# Mutations in a nanobody designed against a DUF222 domain-containing protein

Target, a DUF222 domain-containing protein: MSTQADHGHELAPRPEQTPDALRAALTVVAPGRLSEMQETKDEAFAKALEWQSLSPVRSWALAWARDIEIARRPDLSARHTRAKNNLEHEDADVAREALRELSAVLDEAMKAVHA

Starting nanobody (numbered sequentially along the chain): EVQLVESGGGVVQPGGSLRLSCAASGFTFALYGMSWVRQAPGKGPEWVSSILDNGDPTLYADSVKGRFTISRDNSKNTLYLQMNSLRPEDTALYYCARDLAGWDEESRGYSSQGTLVTVSS

Structure prediction before any mutation:
Amino acid sequence: MSTQADHGHELAPRPEQTPDALRAALTVVAPGRLSEMQETKDEAFAKALEWQSLSPVRSWALAWARDIEIARRPDLSARHTRAKNNLEHEDADVAREALRELSAVLDEAMKAVHA
Amino acid sequence: EVQLVESGGGVVQPGGSLRLSCAASGFTFALYGMSWVRQAPGKGPEWVSSILDNGDPTLYADSVKGRFTISRDNSKNTLYLQMNSLRPEDTALYYCARDLAGWDEESRGYSSQGTLVTVSS
Repeated sequence: MSTQADHGHELAPRPEQTPDALRAALTVVAPGRLSEMQETKDEAFAKALEWQSLSPVRSWALAWARDIEIARRPDLSARHTRAKNNLEHEDADVAREALRELSAVLDEAMKAVHA
Repeated sequence: EVQLVESGGGVVQPGGSLRLSCAASGFTFALYGMSWVRQAPGKGPEWVSSILDNGDPTLYADSVKGRFTISRDNSKNTLYLQMNSLRPEDTALYYCARDLAGWDEESRGYSSQGTLVTVSS
């Protein structure tokens, strides 16, 4: 008999990577970060104008899509929080394992939103 | 293609300071955690420090805590290592890696040339 981990339910659908869709999703999963999203958006658009390139805006959208992917998936969010809390652990082996786990969580979210 | 180019190494006396830079291109720098790794002659790679994509938190090997400071400027796609109170045992080839755990060659295989730091009288 095989078992599978319950992946839990998602708190919101994965948004399109547009400013409006990202803001709407963030309002549901992490409204406390809305001002940060707006500030980083203003910075990214200013860079896009300066460089005559959409690259900073694409990077901004992808960064928020990754963070929203983590926030909208409770199991992934729990892993992220536990790893971050353990980065400051006084036992160096615990802190380094937390660093590896954090890297894994970020990679999983990035793969999901790059697809 | 992914490129990481280290600079800022040199020869200094014990107690001296150096600031290393790592210029990144070919990927979205702001989305990746970064590390500094060093390799002394005849030894394996040793993890030195890591920094998350947004600059917080930072982590250090016990051997460098309080003397080295990792930082990044995502607007310039650049990673830094400020090294103070240098000791002869800090002598090594220093390189950056696009990975929080970045002490093996697989994780740093992209354009990893390094910058040599020599601490000697």

All structures and outcomes were computational predictions, and nothing was measured in a laboratory.

## D53Y

The mutation D53Y was predicted to be harmful. The binder's aspartate had formed a salt bridge with R66 on a target helix, whereas the tyrosine variant could not be placed reliably. Losing the negative charge opposite the arginine was a likely cause.

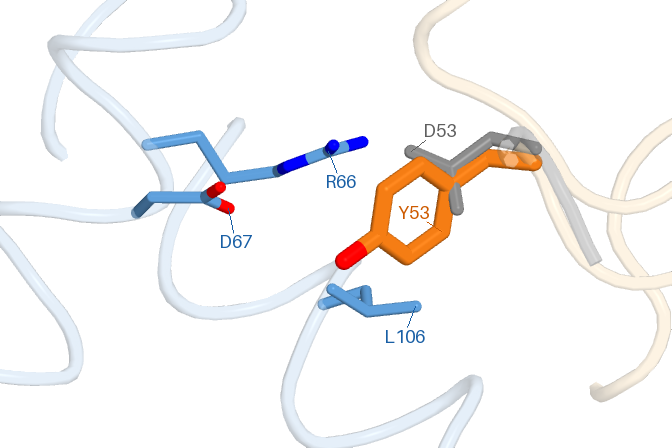
D53Y near target R66, D67 and L106, with the old side chain in gray, the new one in orange and target residues in blue. Here and below, any dashes link polar atoms that lie close in one sampled model; the discussion ignores those that don't recur across predictions.

## S50G

S50G ranked worse than the starting design. The binder's serine had only grazed target L99, and glycine left the binding mode uncertain. So faint a contact did not readily explain the loss, though glycine may have loosened the backbone.

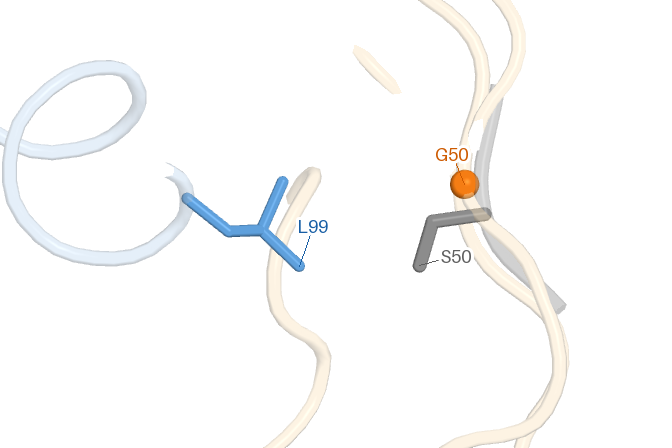
S50G beside target L99.

## L59M

Computed binding went down with L59M. Binder L59 had rested against target L87, and no dependable arrangement emerged with methionine. Both side chains are hydrophobic, so leucine's branched, less flexible shape may have mattered.

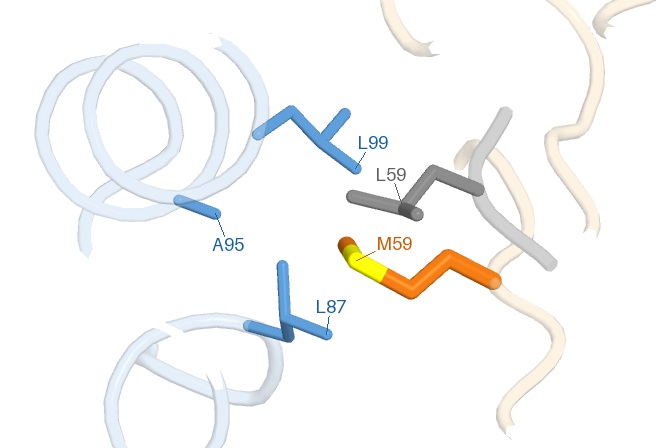
L59M with target L87, A95 and L99.

## L100W

L100W brought a predicted loss. The binder's leucine had packed against target L99 and S103, one helical turn apart. The variant's placement was doubtful, but tryptophan may have been too bulky to lie against this helix.

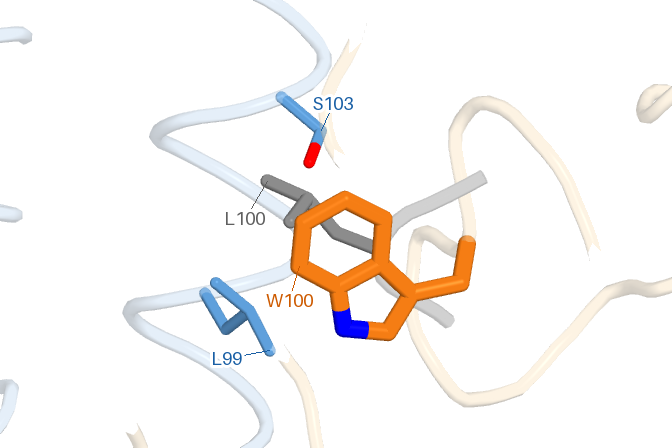
L100W next to target L99 and S103.

## L100T

The modelled interface also deteriorated with L100T, which gave no trustworthy complex. Shorter and more polar than leucine, threonine probably could not cover target L99 as well. Together with tryptophan, it suggested a need for a medium-sized hydrophobic side chain.

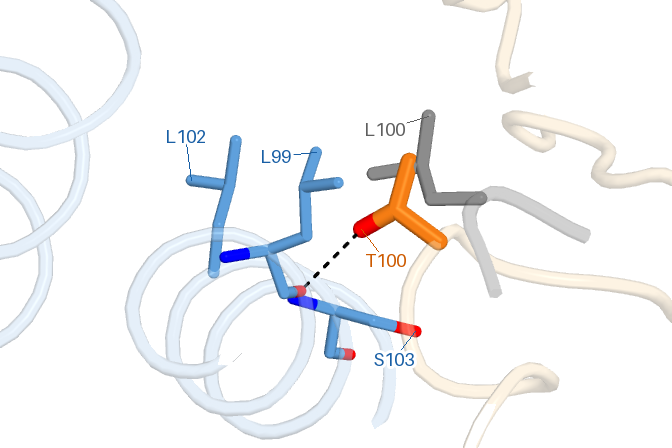
L100T facing target L99, L102 and S103.

## T28D

T28D ranked better and became the best design so far. Where the binder's threonine had simply leaned on target S59, aspartate formed a hydrogen bond with it, a carboxylate being a good acceptor for a serine hydroxyl.

Elsewhere, binder D99 gained a hydrogen bond to target S103, and binder A101 a backbone hydrogen bond to target R96. The benefit may therefore have come partly from better seating of the whole nanobody.

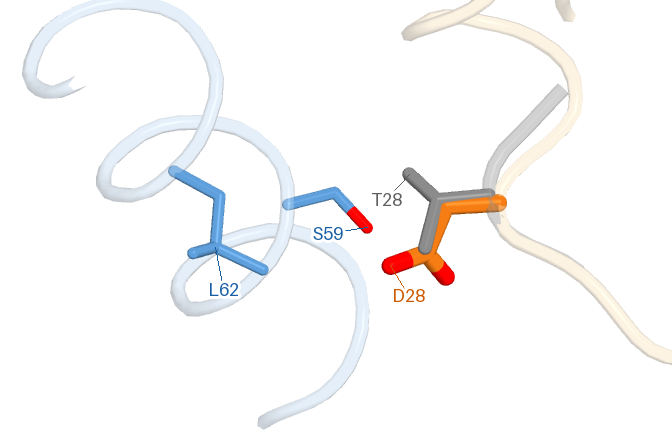
T28D alongside target S59 and L62.

## A101V

Added to the T28D design, A101V was predicted to be harmful. Binder A101 had packed against target R100 while making its backbone hydrogen bond to R96. Valine's contacts could not be established, but its branched side chain may have prevented such a close approach.

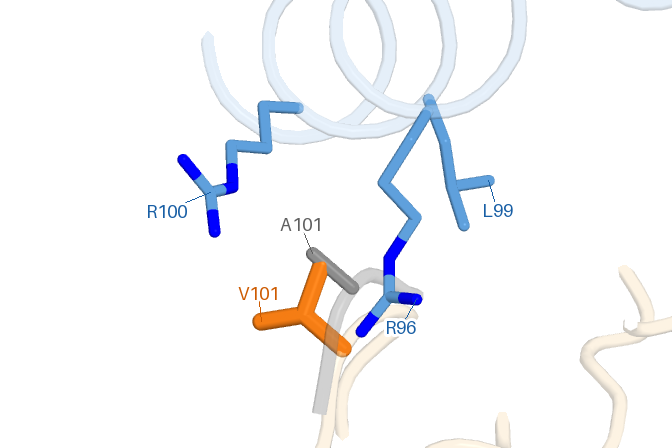
A101V with target R96, L99 and R100.

## P57K

P57K left computed binding about the same and was not carried forward. The binder's proline had only brushed target L87, while lysine formed a salt bridge with E88 in a target loop. However, binder L52 lost its packing against target L102. The two changes may have cancelled, and an exposed salt bridge often adds little because water competes for both charges.

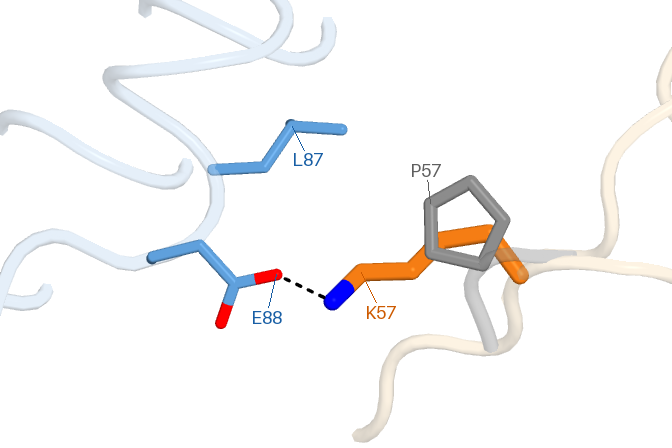
P57K near target L87 and E88.

## D28G

D28G caused a large predicted loss against the T28D design. Glycine removed the binder side chain that had hydrogen-bonded to target S59, and the complex became uncertain. Extra flexibility in this binder loop may have added to the cost.

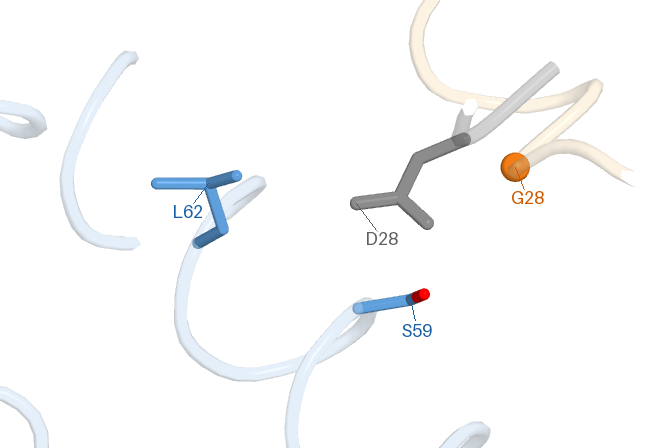
D28G beside target S59 and L62.

## L52A

With L52A, computed binding fell steeply. Binder L52 had lain against target L102, and the alanine variant found no convincing fit. A methyl group was probably too short to preserve this hydrophobic contact, although that may not be the whole reason, since P57K had lost the contact without a net penalty.

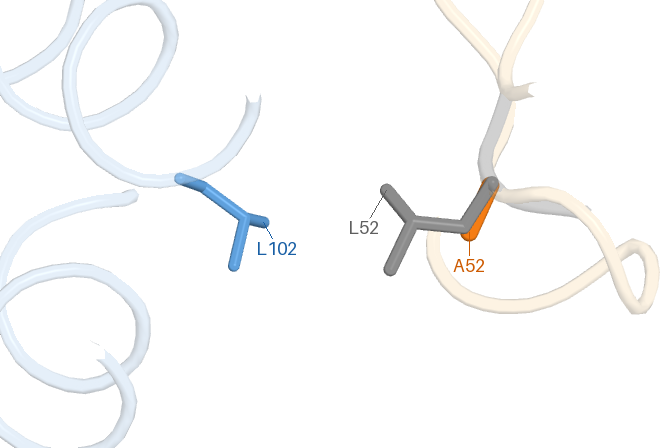
L52A laid onto the earlier design's pose, with target L102.

## L100G

L100G ranked far worse. In the best design so far, binder L100 packed against target L99, L102 and S103. Glycine offered no side chain to fill that space, and its variant had no reliable placement. This again pointed to leucine's size and hydrophobic surface as the useful features.

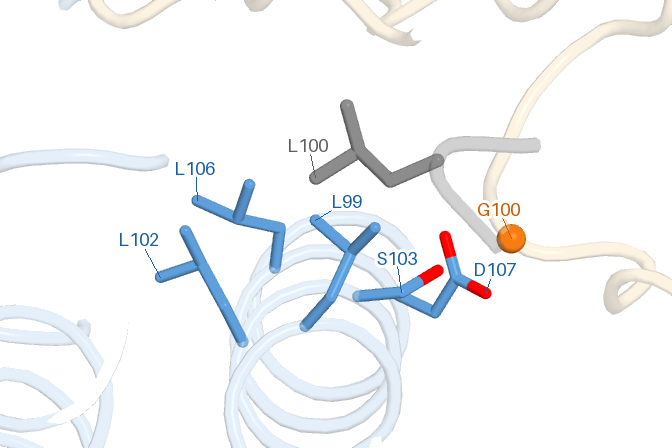
L100G superimposed on the earlier design's pose, with target L99, L102, S103, L106 and D107.

## L59Y

The modelled interface deteriorated badly with L59Y. Binder L59 by now touched both L87 and L99 of the target. Although the variant's geometry was unresolved, a long, rigid ring with a polar tip plausibly fitted poorly between two leucines.

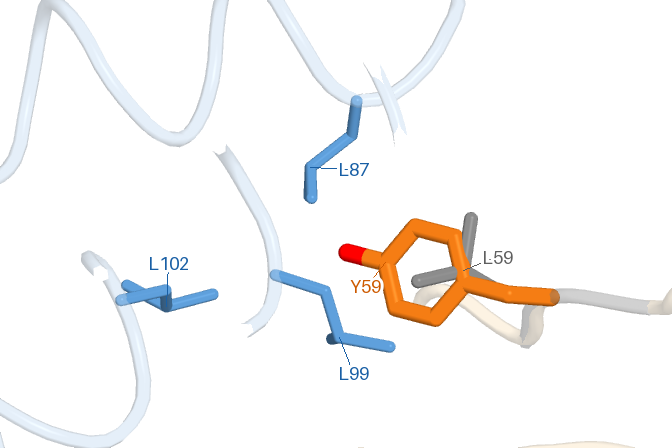
L59Y overlaid on the earlier design's pose, with target L87, L99 and L102.

## D53W

D53W was predicted to be very harmful. Like tyrosine before it, tryptophan removed the binder's charged partner for target R66 and gave no clear binding mode. Aromatic rings can stack against arginine, but neither appeared able to replace this salt bridge.

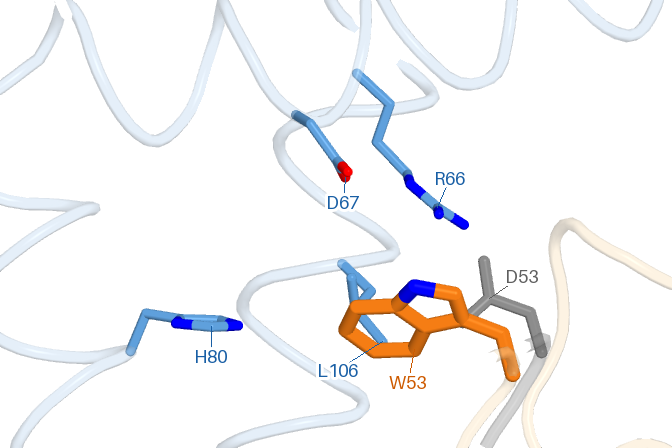
D53W among target R66, D67, H80 and L106.

## D28L

Computed binding dropped sharply with D28L. Leucine resembles aspartate in shape, but its side chain could not keep the hydrogen bond to target S59, and the nanobody's position became doubtful. Polarity therefore seemed to matter more here than filling space.

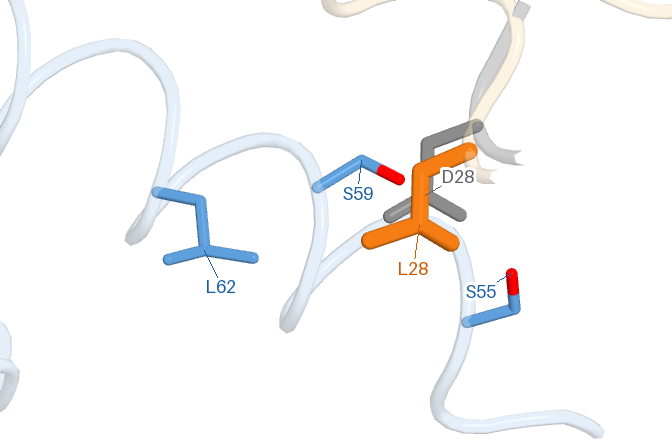
D28L with target S55, S59 and L62.

## D28K

D28K ranked far below the best design so far. It replaced the binder's hydrogen-bond acceptor for target S59 with a long, positive side chain, and no credible complex resulted. Repulsion from nearby target R58 may have contributed, but glycine and leucine had also fared badly without any charge, so losing aspartate was the simpler explanation.

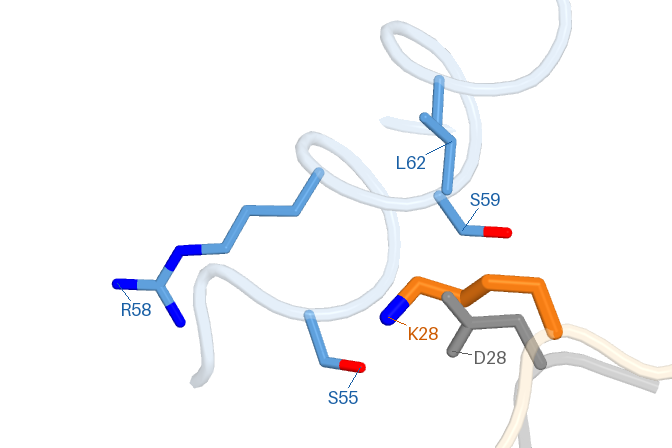
D28K near target S55, R58, S59 and L62.

## S50F

A large predicted loss followed S50F. In the T28D design, binder S50 packed against target L99. Phenylalanine might seem a natural partner for leucine, yet the variant could not be positioned with confidence, perhaps for lack of room. Taken with S50G, this suggested that the site suited a small side chain better than a large one or none.

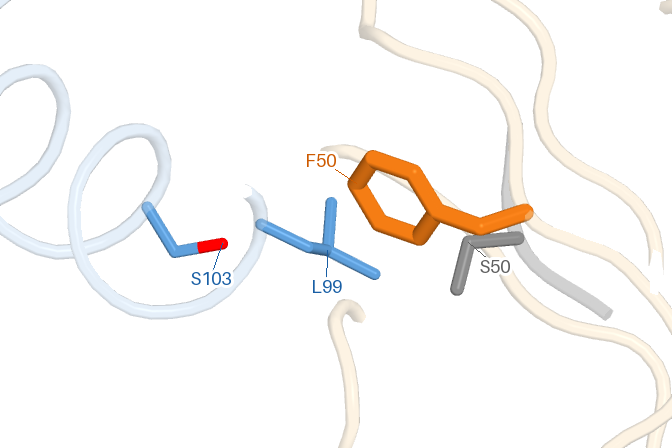
S50F opposite target L99 and S103.

## W103E

W103E was predicted to be helpful and joined T28D in the best design so far. The binder's tryptophan had rested on target R96. Glutamate instead formed salt bridges with both R96 and R100 of the target and also packed against R100. These arginines lay one turn apart on the same face of a helix, so a negative charge within reach of both probably suited them better than a large ring.

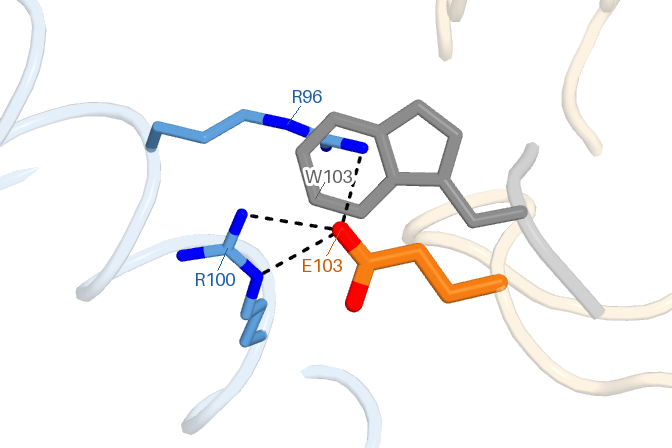
W103E with target R96 and R100.

## L59S

On the design carrying T28D and W103E, L59S ranked far worse. Small, polar serine presumably could not replace the binder leucine's packing against target L87 and L99, though its own contacts remained uncertain. With methionine and tyrosine also disfavored, both shape and hydrophobicity appeared to count.

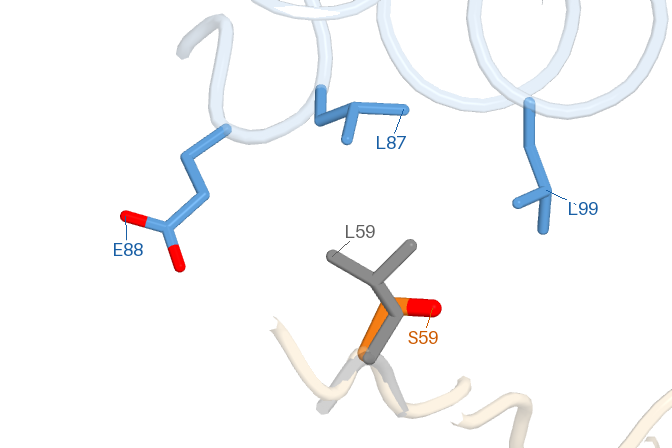
L59S laid onto the earlier design's pose, with target L87, E88 and L99.

## L31V

The modelled interface improved with L31V, and the mutation was kept. The binder's valine retained leucine's packing against target L62, A63 and M110 and the backbone hydrogen bond to R66, while adding contact with target S59. Binder D28 also came to rest against target L62. The more compact side chain may have let this loop settle closer to the helix.

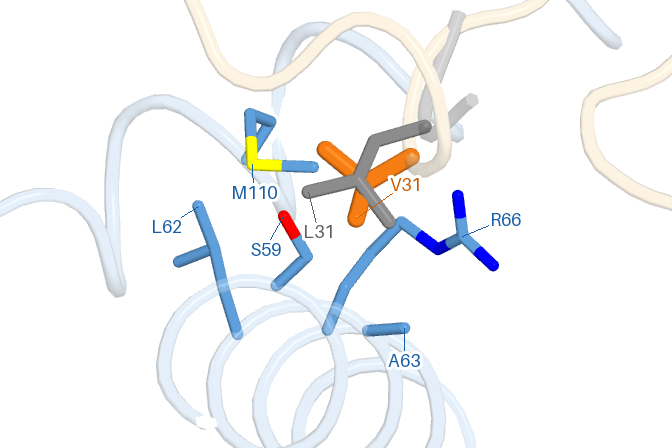
L31V among target S59, L62, A63, R66 and M110.

## The design with T28D, L31V and W103E

The best design overall carried T28D, L31V and W103E. It ranked far better than the start, and its interface was predicted with confidence.

Its sequence: EVQLVESGGGVVQPGGSLRLSCAASGFDFAVYGMSWVRQAPGKGPEWVSSILDNGDPTLYADSVKGRFTISRDNSKNTLYLQMNSLRPEDTALYYCARDLAGEDEESRGYSSQGTLVTVSS

In this model, binder D28 formed a salt bridge with target R58 and packed against L62, in place of its earlier hydrogen bond to S59. Binder D99 and D104 both lay near target D107, a possible source of repulsion that no variant tested.

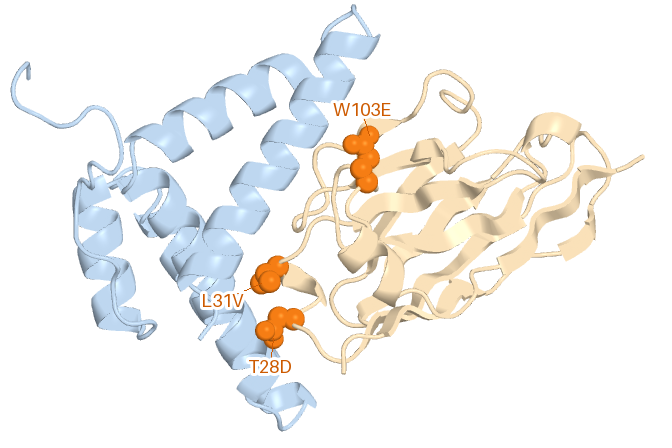
The whole final complex, with the target in pale blue, the binder in pale orange and the side chains from T28D, L31V and W103E as orange spheres.

## What this target wants from a binder

The predictions favored acidic side chains opposite the target's arginines: binder D28 at R58, D53 at R66, and E103 at R96 and R100.

They also favored closely fitting aliphatic side chains on the target's hydrophobic helical surfaces. Binder L52, L59 and L100 together covered target L87, L99 and L102, while compact binder V31 suited target L62, A63 and M110. Serine was preferred at binder position 50, and alanine at 101. Binder Y32, W47, S75 and D99 made further contacts, but their importance went untested.

The changes to avoid, by these predictions, were removing the negative charge at binder position 28 or 53, shortening the leucine at 52, 59 or 100, adding bulk at 50, 59, 100 or 101, and placing glycine at 50. Even the conservative L59M was a predicted loss, suggesting that the right kind of chemistry also needed the right shape.